Biochemist: An arginine on a loop of our target, a phage XkdN-like protein from Eubacteriales, faces this nanobody. What surrounds it?

The target sequence is MNLAEKLIRIDKEKVKEKETKKIHSKKLSKLLGEPTEITIQELSGKTVNDITQMIFDKKGNRDMSRLYEQNLMCCVEGVVEPNLKDSQLMEHFGAATPKDLAAILFGVESGAIASEISALSGFSGSEEDEIKN

The starting nanobody is QVQLVESGGGLVQAGGSLRLSCVVSGSISRLYIVGWYRQAPGKQRELVAAINIFGTTNYVDSVKGRFTISKDNAKKTVYLQMNSLKPEDTADYFCNLLRGLFGEKEVWGQGTQVTVSS

A model of the two together, with the target as the first chain:
Amino acid sequence: MNLAEKLIRIDKEKVKEKETKKIHSKKLSKLLGEPTEITIQELSGKTVNDITQMIFDKKGNRDMSRLYEQNLMCCVEGVVEPNLKDSQLMEHFGAATPKDLAAILFGVESGAIASEISALSGFSGSEEDEIKN
Amino acid sequence: QVQLVESGGGLVQAGGSLRLSCVVSGSISRLYIVGWYRQAPGKQRELVAAINIFGTTNYVDSVKGRFTISKDNAKKTVYLQMNSLKPEDTADYFCNLLRGLFGEKEVWGQGTQVTVSS
């Protein structure tokens, strides 16, 4: 049976399932006073591309000061639990947007979380170098 | 250990064309942006065009419609096709590789000179 024949046999809804992973959050663990995990999910290529393009300003120039904002948006799209789009959670913390809430909850840890989301999505850096070692 | 090797620069008359090549040697990142930058004497280095792993391109306004960035993944090469060249395009052209979602690793090539005579 060839690959196309195998693919036709799967439930078409299965292709929409996103891989998820639980990771430790150092900041949330300190805030809650107990070991705390968050749940992250893989992102589509389109979502990763959109986030990657945030580094360019309106005139097309590269602006490296936007790296923190990229990390926050990666968390907005890639963190499933806690739900950063939950209106009650945003209201409690005084966040105007999901990105604001990500900044409040994760701060600079957003970089490590974004790295985990990127890896889960198949977009880790220098994978070839890491594999060789 | 990633290296960038540019080629294709030279002297050309206004209205002419050149194609720059940037060959990426060494380990390839799964997520990258390759850009062409230029620096004219006495000016700051500026982005000209960029292309990412998905094929999404970015151009500065001054080159839109005249320059085209493209890539050949099999050859690990990024091209800048420069048409309708103007004396204002005279500069050193540099290839740049930005790796990772966060741009944490950056590599520059040595540059190639483009001179457009009137």

Structural biologist: All structures and outcomes here are computed, not measured. Numbering sequentially along each chain, that is target Arg62, met by binder Tyr37, Asn96, Leu98 and Glu106. Nearby, target Phe56 lies against binder Ile33, Leu47, Ala50 and Asn58.

Biochemist: Is the Leu101Met, Gly103Trp mutant expected to bind better or worse than the start?

Structural biologist: In CDR3, Leu101 touches target Cys74 and Ser118, while Gly103 grazes target Met64. Predicted binding improves, making this the current lead. Trp103 rests against target Thr52, Ile55 and Met64, Met101 meets target Ala114 and Ser118, and both hydrogen-bond to target Gln70, Met101 through its backbone. The indole plausibly fills unused space, though neither change is isolated.

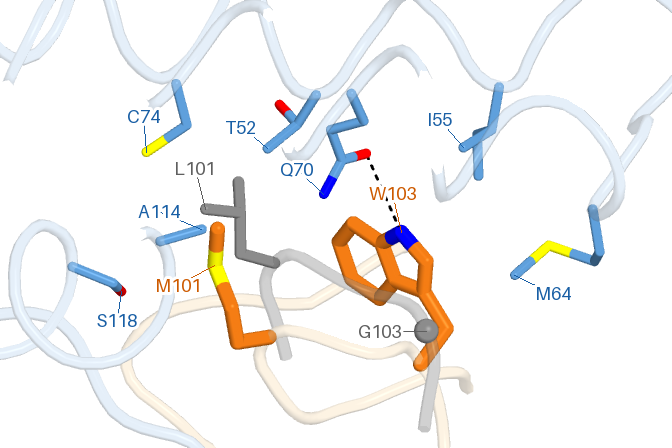
Leu101Met and Gly103Trp near target Thr52, Met64, Gln70 and Ser118, with old side chains gray, new ones orange and target residues blue. These views use one predicted model apiece and draw its polar contacts as dashes; some don't hold up in repeat predictions, and the text doesn't count them.

Biochemist: Is Phe54Tyr with Lys105His predicted to bind more or less avidly than the current lead?

Structural biologist: Phe54, in CDR2, nestles against target Gly45, Val48, Asn49 and Phe123; CDR3's Lys105 skims target Ser126 and Glu127. Far less avidly, by prediction, with no reliable placement. The added hydroxyl may not fit that largely nonpolar patch, but His105 could contribute.

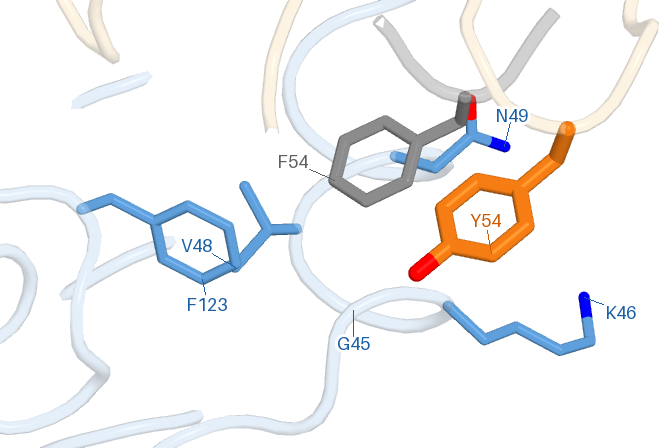
Phe54Tyr beside target Gly45, Val48, Asn49 and Phe123.

Biochemist: Does Phe102Asn outperform the current lead?

Structural biologist: Phe102, in CDR3, contacts target Leu67, Asn71 and Gly111. No, it is predicted to underperform. Asn102 keeps only the Gly111 contact, and binder Met101 loses its hydrogen bond, so lost packing seems to go uncompensated here.

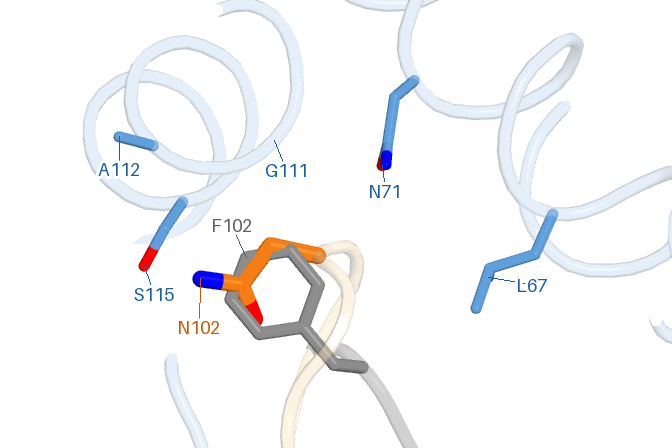
Phe102Asn beside target Leu67, Asn71 and Gly111.

Biochemist: Would ordering Leu31His with Asn96Gly be expected to give me a better binder?

Structural biologist: CDR1's Leu31 leans on target Thr52, and CDR3's Asn96 now only brushes target Arg62. No, expect a far worse binder, without a dependable pose. Histidine may spoil a nonpolar contact, or glycine may loosen CDR3.

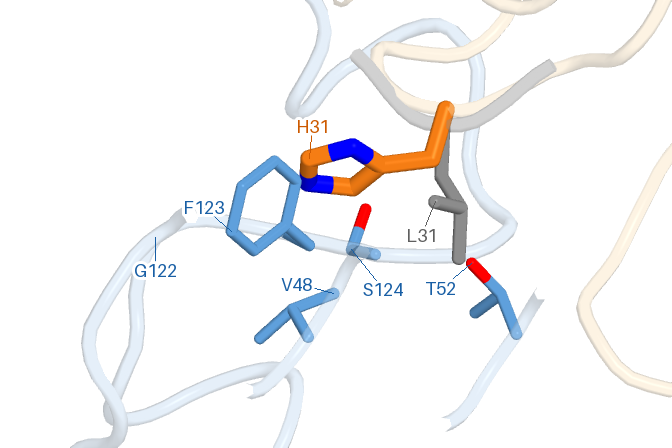
Leu31His, laid onto the earlier design's pose, near target Val48, Thr52 and Phe123.

Biochemist: Is Phe54Val predicted to be worse at binding?

Structural biologist: It removes the ring lying between target Val48 and Phe123. Yes, predicted binding is far worse, and no convincing complex emerges. Valine is hydrophobic too, but probably too short to span the patch.

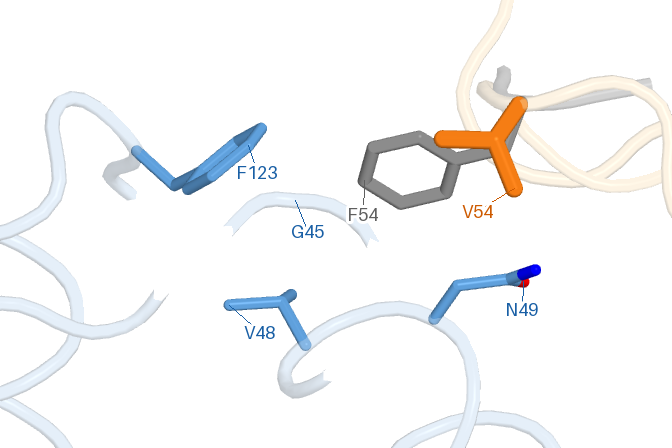
Phe54Val, laid onto the earlier design's pose, near target Val48 and Phe123.

Biochemist: Does Phe54Ala with Phe102Leu make the modelled binder less sticky?

Structural biologist: Phe54 covers that same patch, and Phe102 meets target Leu67, Asn71 and Gly111. Yes, far less sticky as modelled, with its position uncertain. Both changes remove aromatic surface, and the valine result suggests that shrinking residue 54 could suffice.

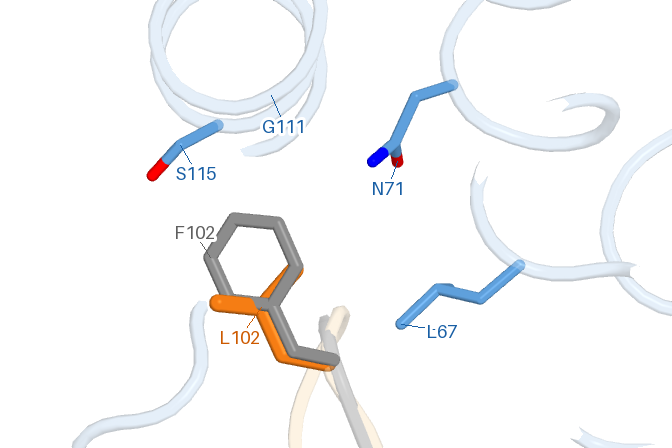
Phe102Leu, laid onto the earlier design's pose, near target Leu67, Asn71 and Gly111.

Biochemist: Is Thr56Asn with Asn58Gln better or worse?

Structural biologist: In CDR2, Thr56 hydrogen-bonds to target Asn49; Asn58 bonds to target Gln53 and touches target Phe56. Worse: predicted binding drops sharply, leaving no trustworthy pose. Both replacements stay polar, so precise reach and shape may matter.

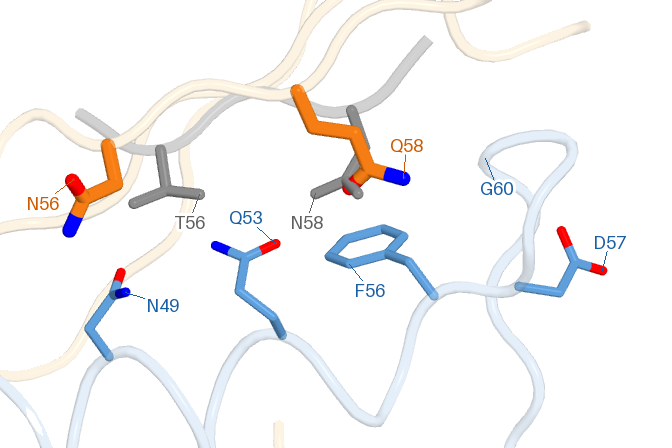
Thr56Asn and Asn58Gln beside target Asn49, Gln53 and Phe56.

Biochemist: Is Ile53Asn expected to bind more or less avidly?

Structural biologist: Ile53, in CDR2, has no consistent target contact. Far more avidly, by prediction, so it becomes the current lead. Asn53 merely grazes target Phe123. Binder Asn58 switches its hydrogen bond from target Gln53 to the backbone of target Gly60, and binder Asp61 pairs backbones with target Lys59. The loop may settle differently; Asn53's own contact doesn't explain the gain.

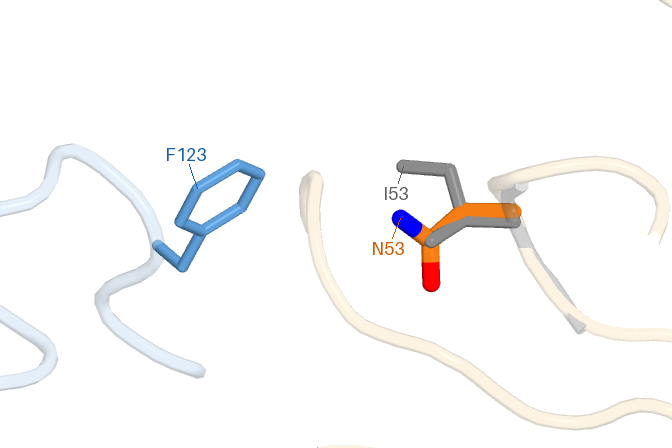
Ile53Asn beside target Phe123.

Biochemist: Does Asn58Phe with Lys105Arg outperform that?

Structural biologist: Asn58 touches target Phe56 and bonds to target Gly60; Lys105 skims target Gly125 and Ser126. No, it is predicted to underperform badly. Arg105 gains salt bridges to target Glu127 and Glu130, and Phe58 reaches target Met54, but the Gly60 bond goes, as do both bonds from binder Asn52 and Thr56 to target Asn49. Disturbing CDR2 probably outweighs the additions.

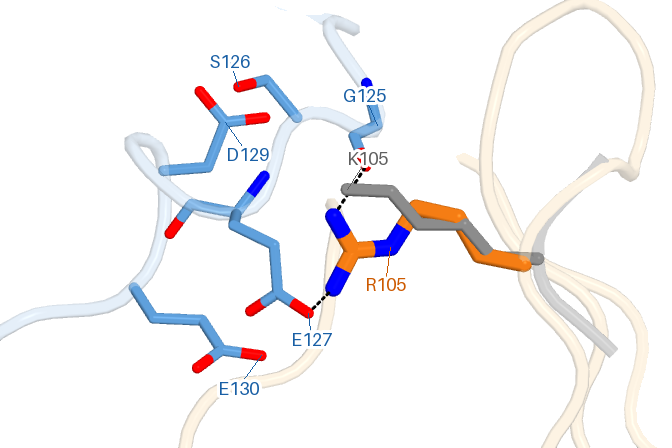
Lys105Arg beside target Gly125, Glu127 and Glu130.

Biochemist: Would Ile28Arg with Met101Ser give me a better predicted binder?

Structural biologist: CDR1's Ile28 has no regular partner, while Met101 lies against target Ala114 and Ser118. No, a far worse one is expected, with no settled pose. Serine may leave a gap, though the arginine could also hurt.

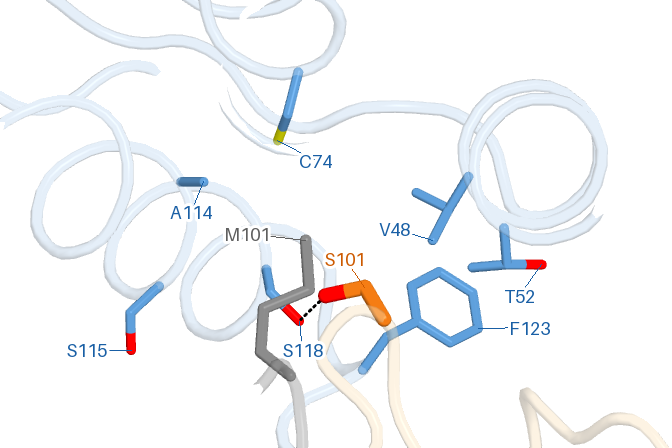
Met101Ser beside target Cys74, Ala114 and Ser118.

Biochemist: Is the Ile28Asn, Ser29Tyr mutant worse?

Structural biologist: These CDR1 residues offer little beyond Ser29 brushing target Ser126. Yes, it is computed to be far worse, and cannot be placed reliably. The contacts don't explain this; perhaps the loop's shape suffers.

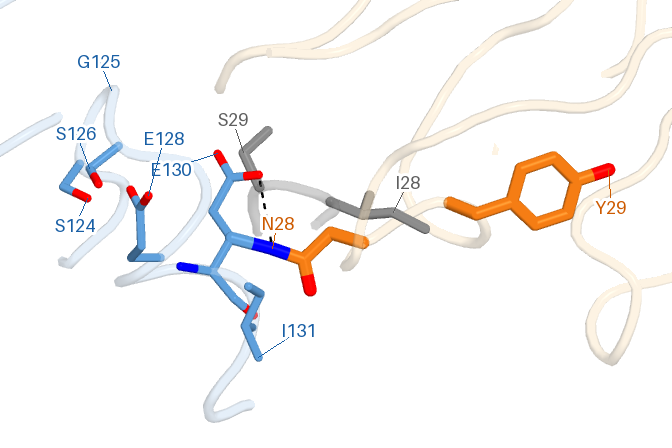
Ile28Asn and Ser29Tyr near target Gly125, Ser126 and Glu130.

Biochemist: Is Phe54Pro expected to make the current lead less sticky?

Structural biologist: Phe54 still covers target Gly45, Val48, Asn49 and Phe123. Yes, much less sticky in the prediction, with no credible pose. Proline probably cannot replace the aromatic surface, and may also distort CDR2.

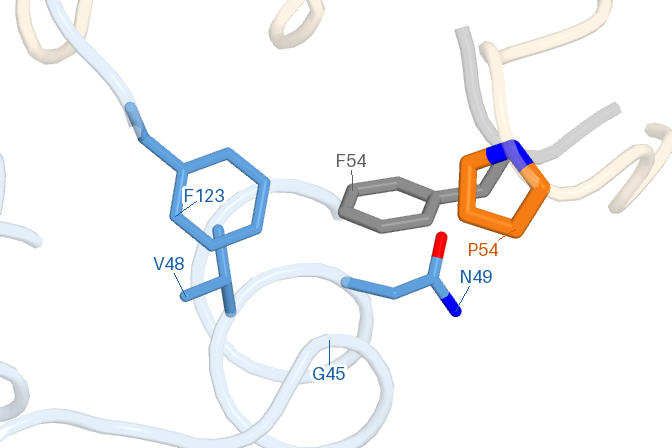
Phe54Pro beside target Gly45, Val48, Asn49 and Phe123.

Biochemist: Is Arg30Asn with Trp103Gly predicted to bind better or worse?

Structural biologist: CDR1's Arg30 grazes target Gly122 and Phe123; Trp103 engages target Thr52, Ile55, Met64 and Gln70. Worse: modelled binding falls steeply, and the arrangement is unresolved. Losing the indole is the likelier cause, but the changes aren't separated.

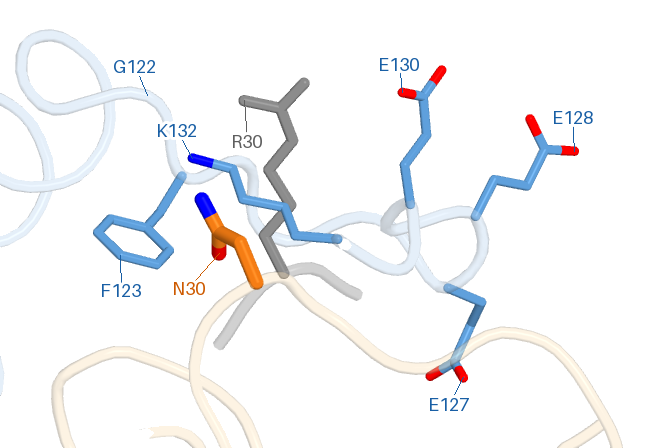
Arg30Asn near target Gly122 and Phe123.

Biochemist: Is Asn52His with Met101Ser predicted to bind more or less avidly?

Structural biologist: CDR2's Asn52 hydrogen-bonds to target Asn49, and Met101 contacts target Gln70, Ala114 and Ser118. Far less avidly, as computed, with no secure placement. Both Ser101 mutants fare poorly, hinting that bulk matters there, but each carries another change.

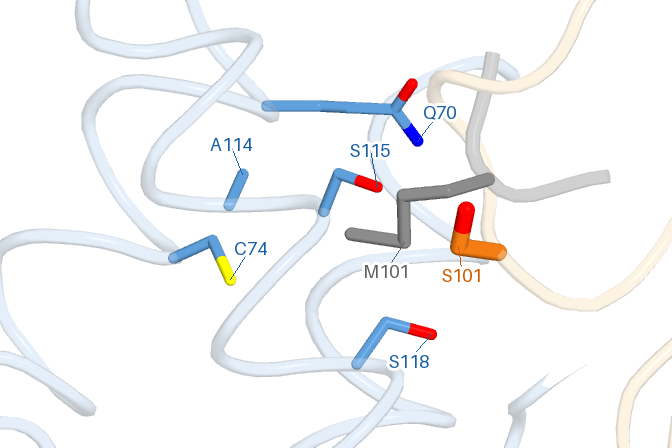
Met101Ser near target Gln70, Ala114 and Ser118.

Biochemist: Does Phe102Asn, made on the current lead, outperform it?

Structural biologist: Here Phe102 touches target Leu67, Gly111 and Ser115. Yes, it is predicted to outperform by a wide margin, and is kept. Asn102 hydrogen-bonds to the target's Asn71, Ser115 and Gly111 backbone, while binder Asn58 and Asn96 regain bonds to target Gln53 and Arg62. Only Ile53Asn distinguishes this from the earlier Phe102Asn mutant, so it may seat the binder where the amide can find partners.

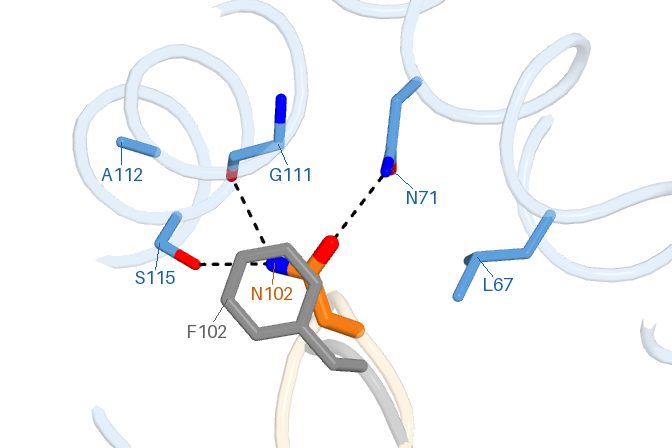
Phe102Asn beside target Asn71, Gly111 and Ser115.

Biochemist: Would ordering Ser27Asp with Glu106Tyr give me a better predicted binder?

Structural biologist: CDR1's Ser27 now lacks a steady contact, while CDR3's Glu106 forms a salt bridge with target Arg62. No, expect a far worse binder, with no clear pose. Losing that charge pair is a plausible cause, though Asp27 might also repel the target's acidic tail.

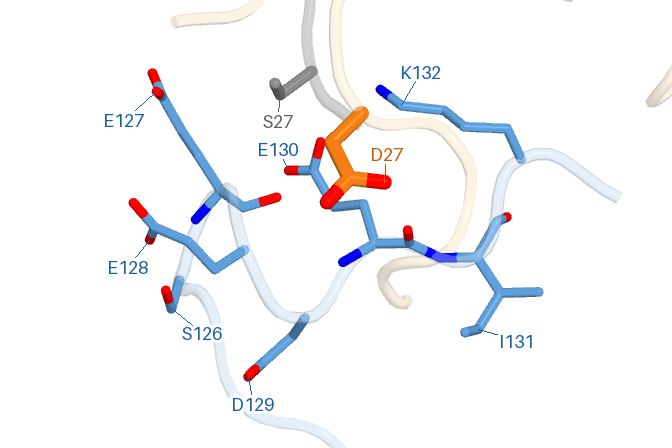
Ser27Asp, laid onto the earlier design's pose, near target Glu127, Asp129 and Glu130.

Biochemist: Which design comes out best overall?

Structural biologist: The one carrying Ile53Asn, Leu101Met, Phe102Asn and Gly103Trp. It has a confidently modelled interface and is predicted to bind far better than the start.

Its sequence is QVQLVESGGGLVQAGGSLRLSCVVSGSISRLYIVGWYRQAPGKQRELVAAINNFGTTNYVDSVKGRFTISKDNAKKTVYLQMNSLKPEDTADYFCNLLRGMNWEKEVWGQGTQVTVSS

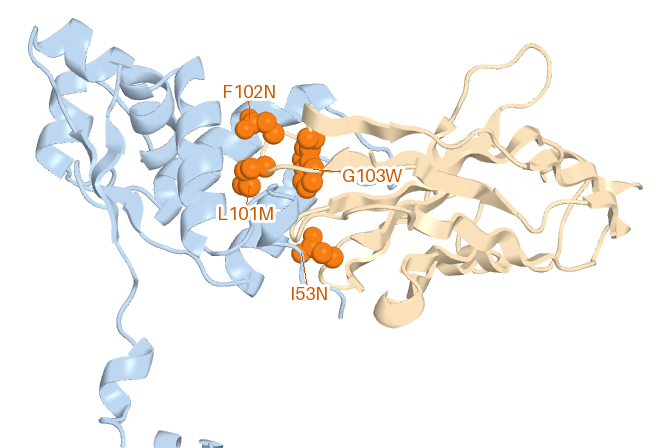
The final complex, with the target pale blue, the binder pale orange and side chains that differ from the start as orange spheres.

Biochemist: So what does this target want from a binder?

Structural biologist: The predictions favor large hydrophobic side chains against its helices: binder Phe54 by target Val48, and the Met101 and Trp103 pair around target Thr52 and Gln70. They favor short polar residues at binder 52, 56 and 58, facing target Asn49 and Gln53, and asparagine at binder 53, with Asn102 favored only alongside it. The best model also keeps nonpolar cover on target Phe56, and binder Tyr37 and Glu106 on target Arg62.

They argue against shrinking Phe54 and, less certainly because those changes came paired, against trimming binder 101 or 103, enlarging CDR2's polar residues, removing Glu106's charge, or assuming that CDR1 is free to vary because it touches little.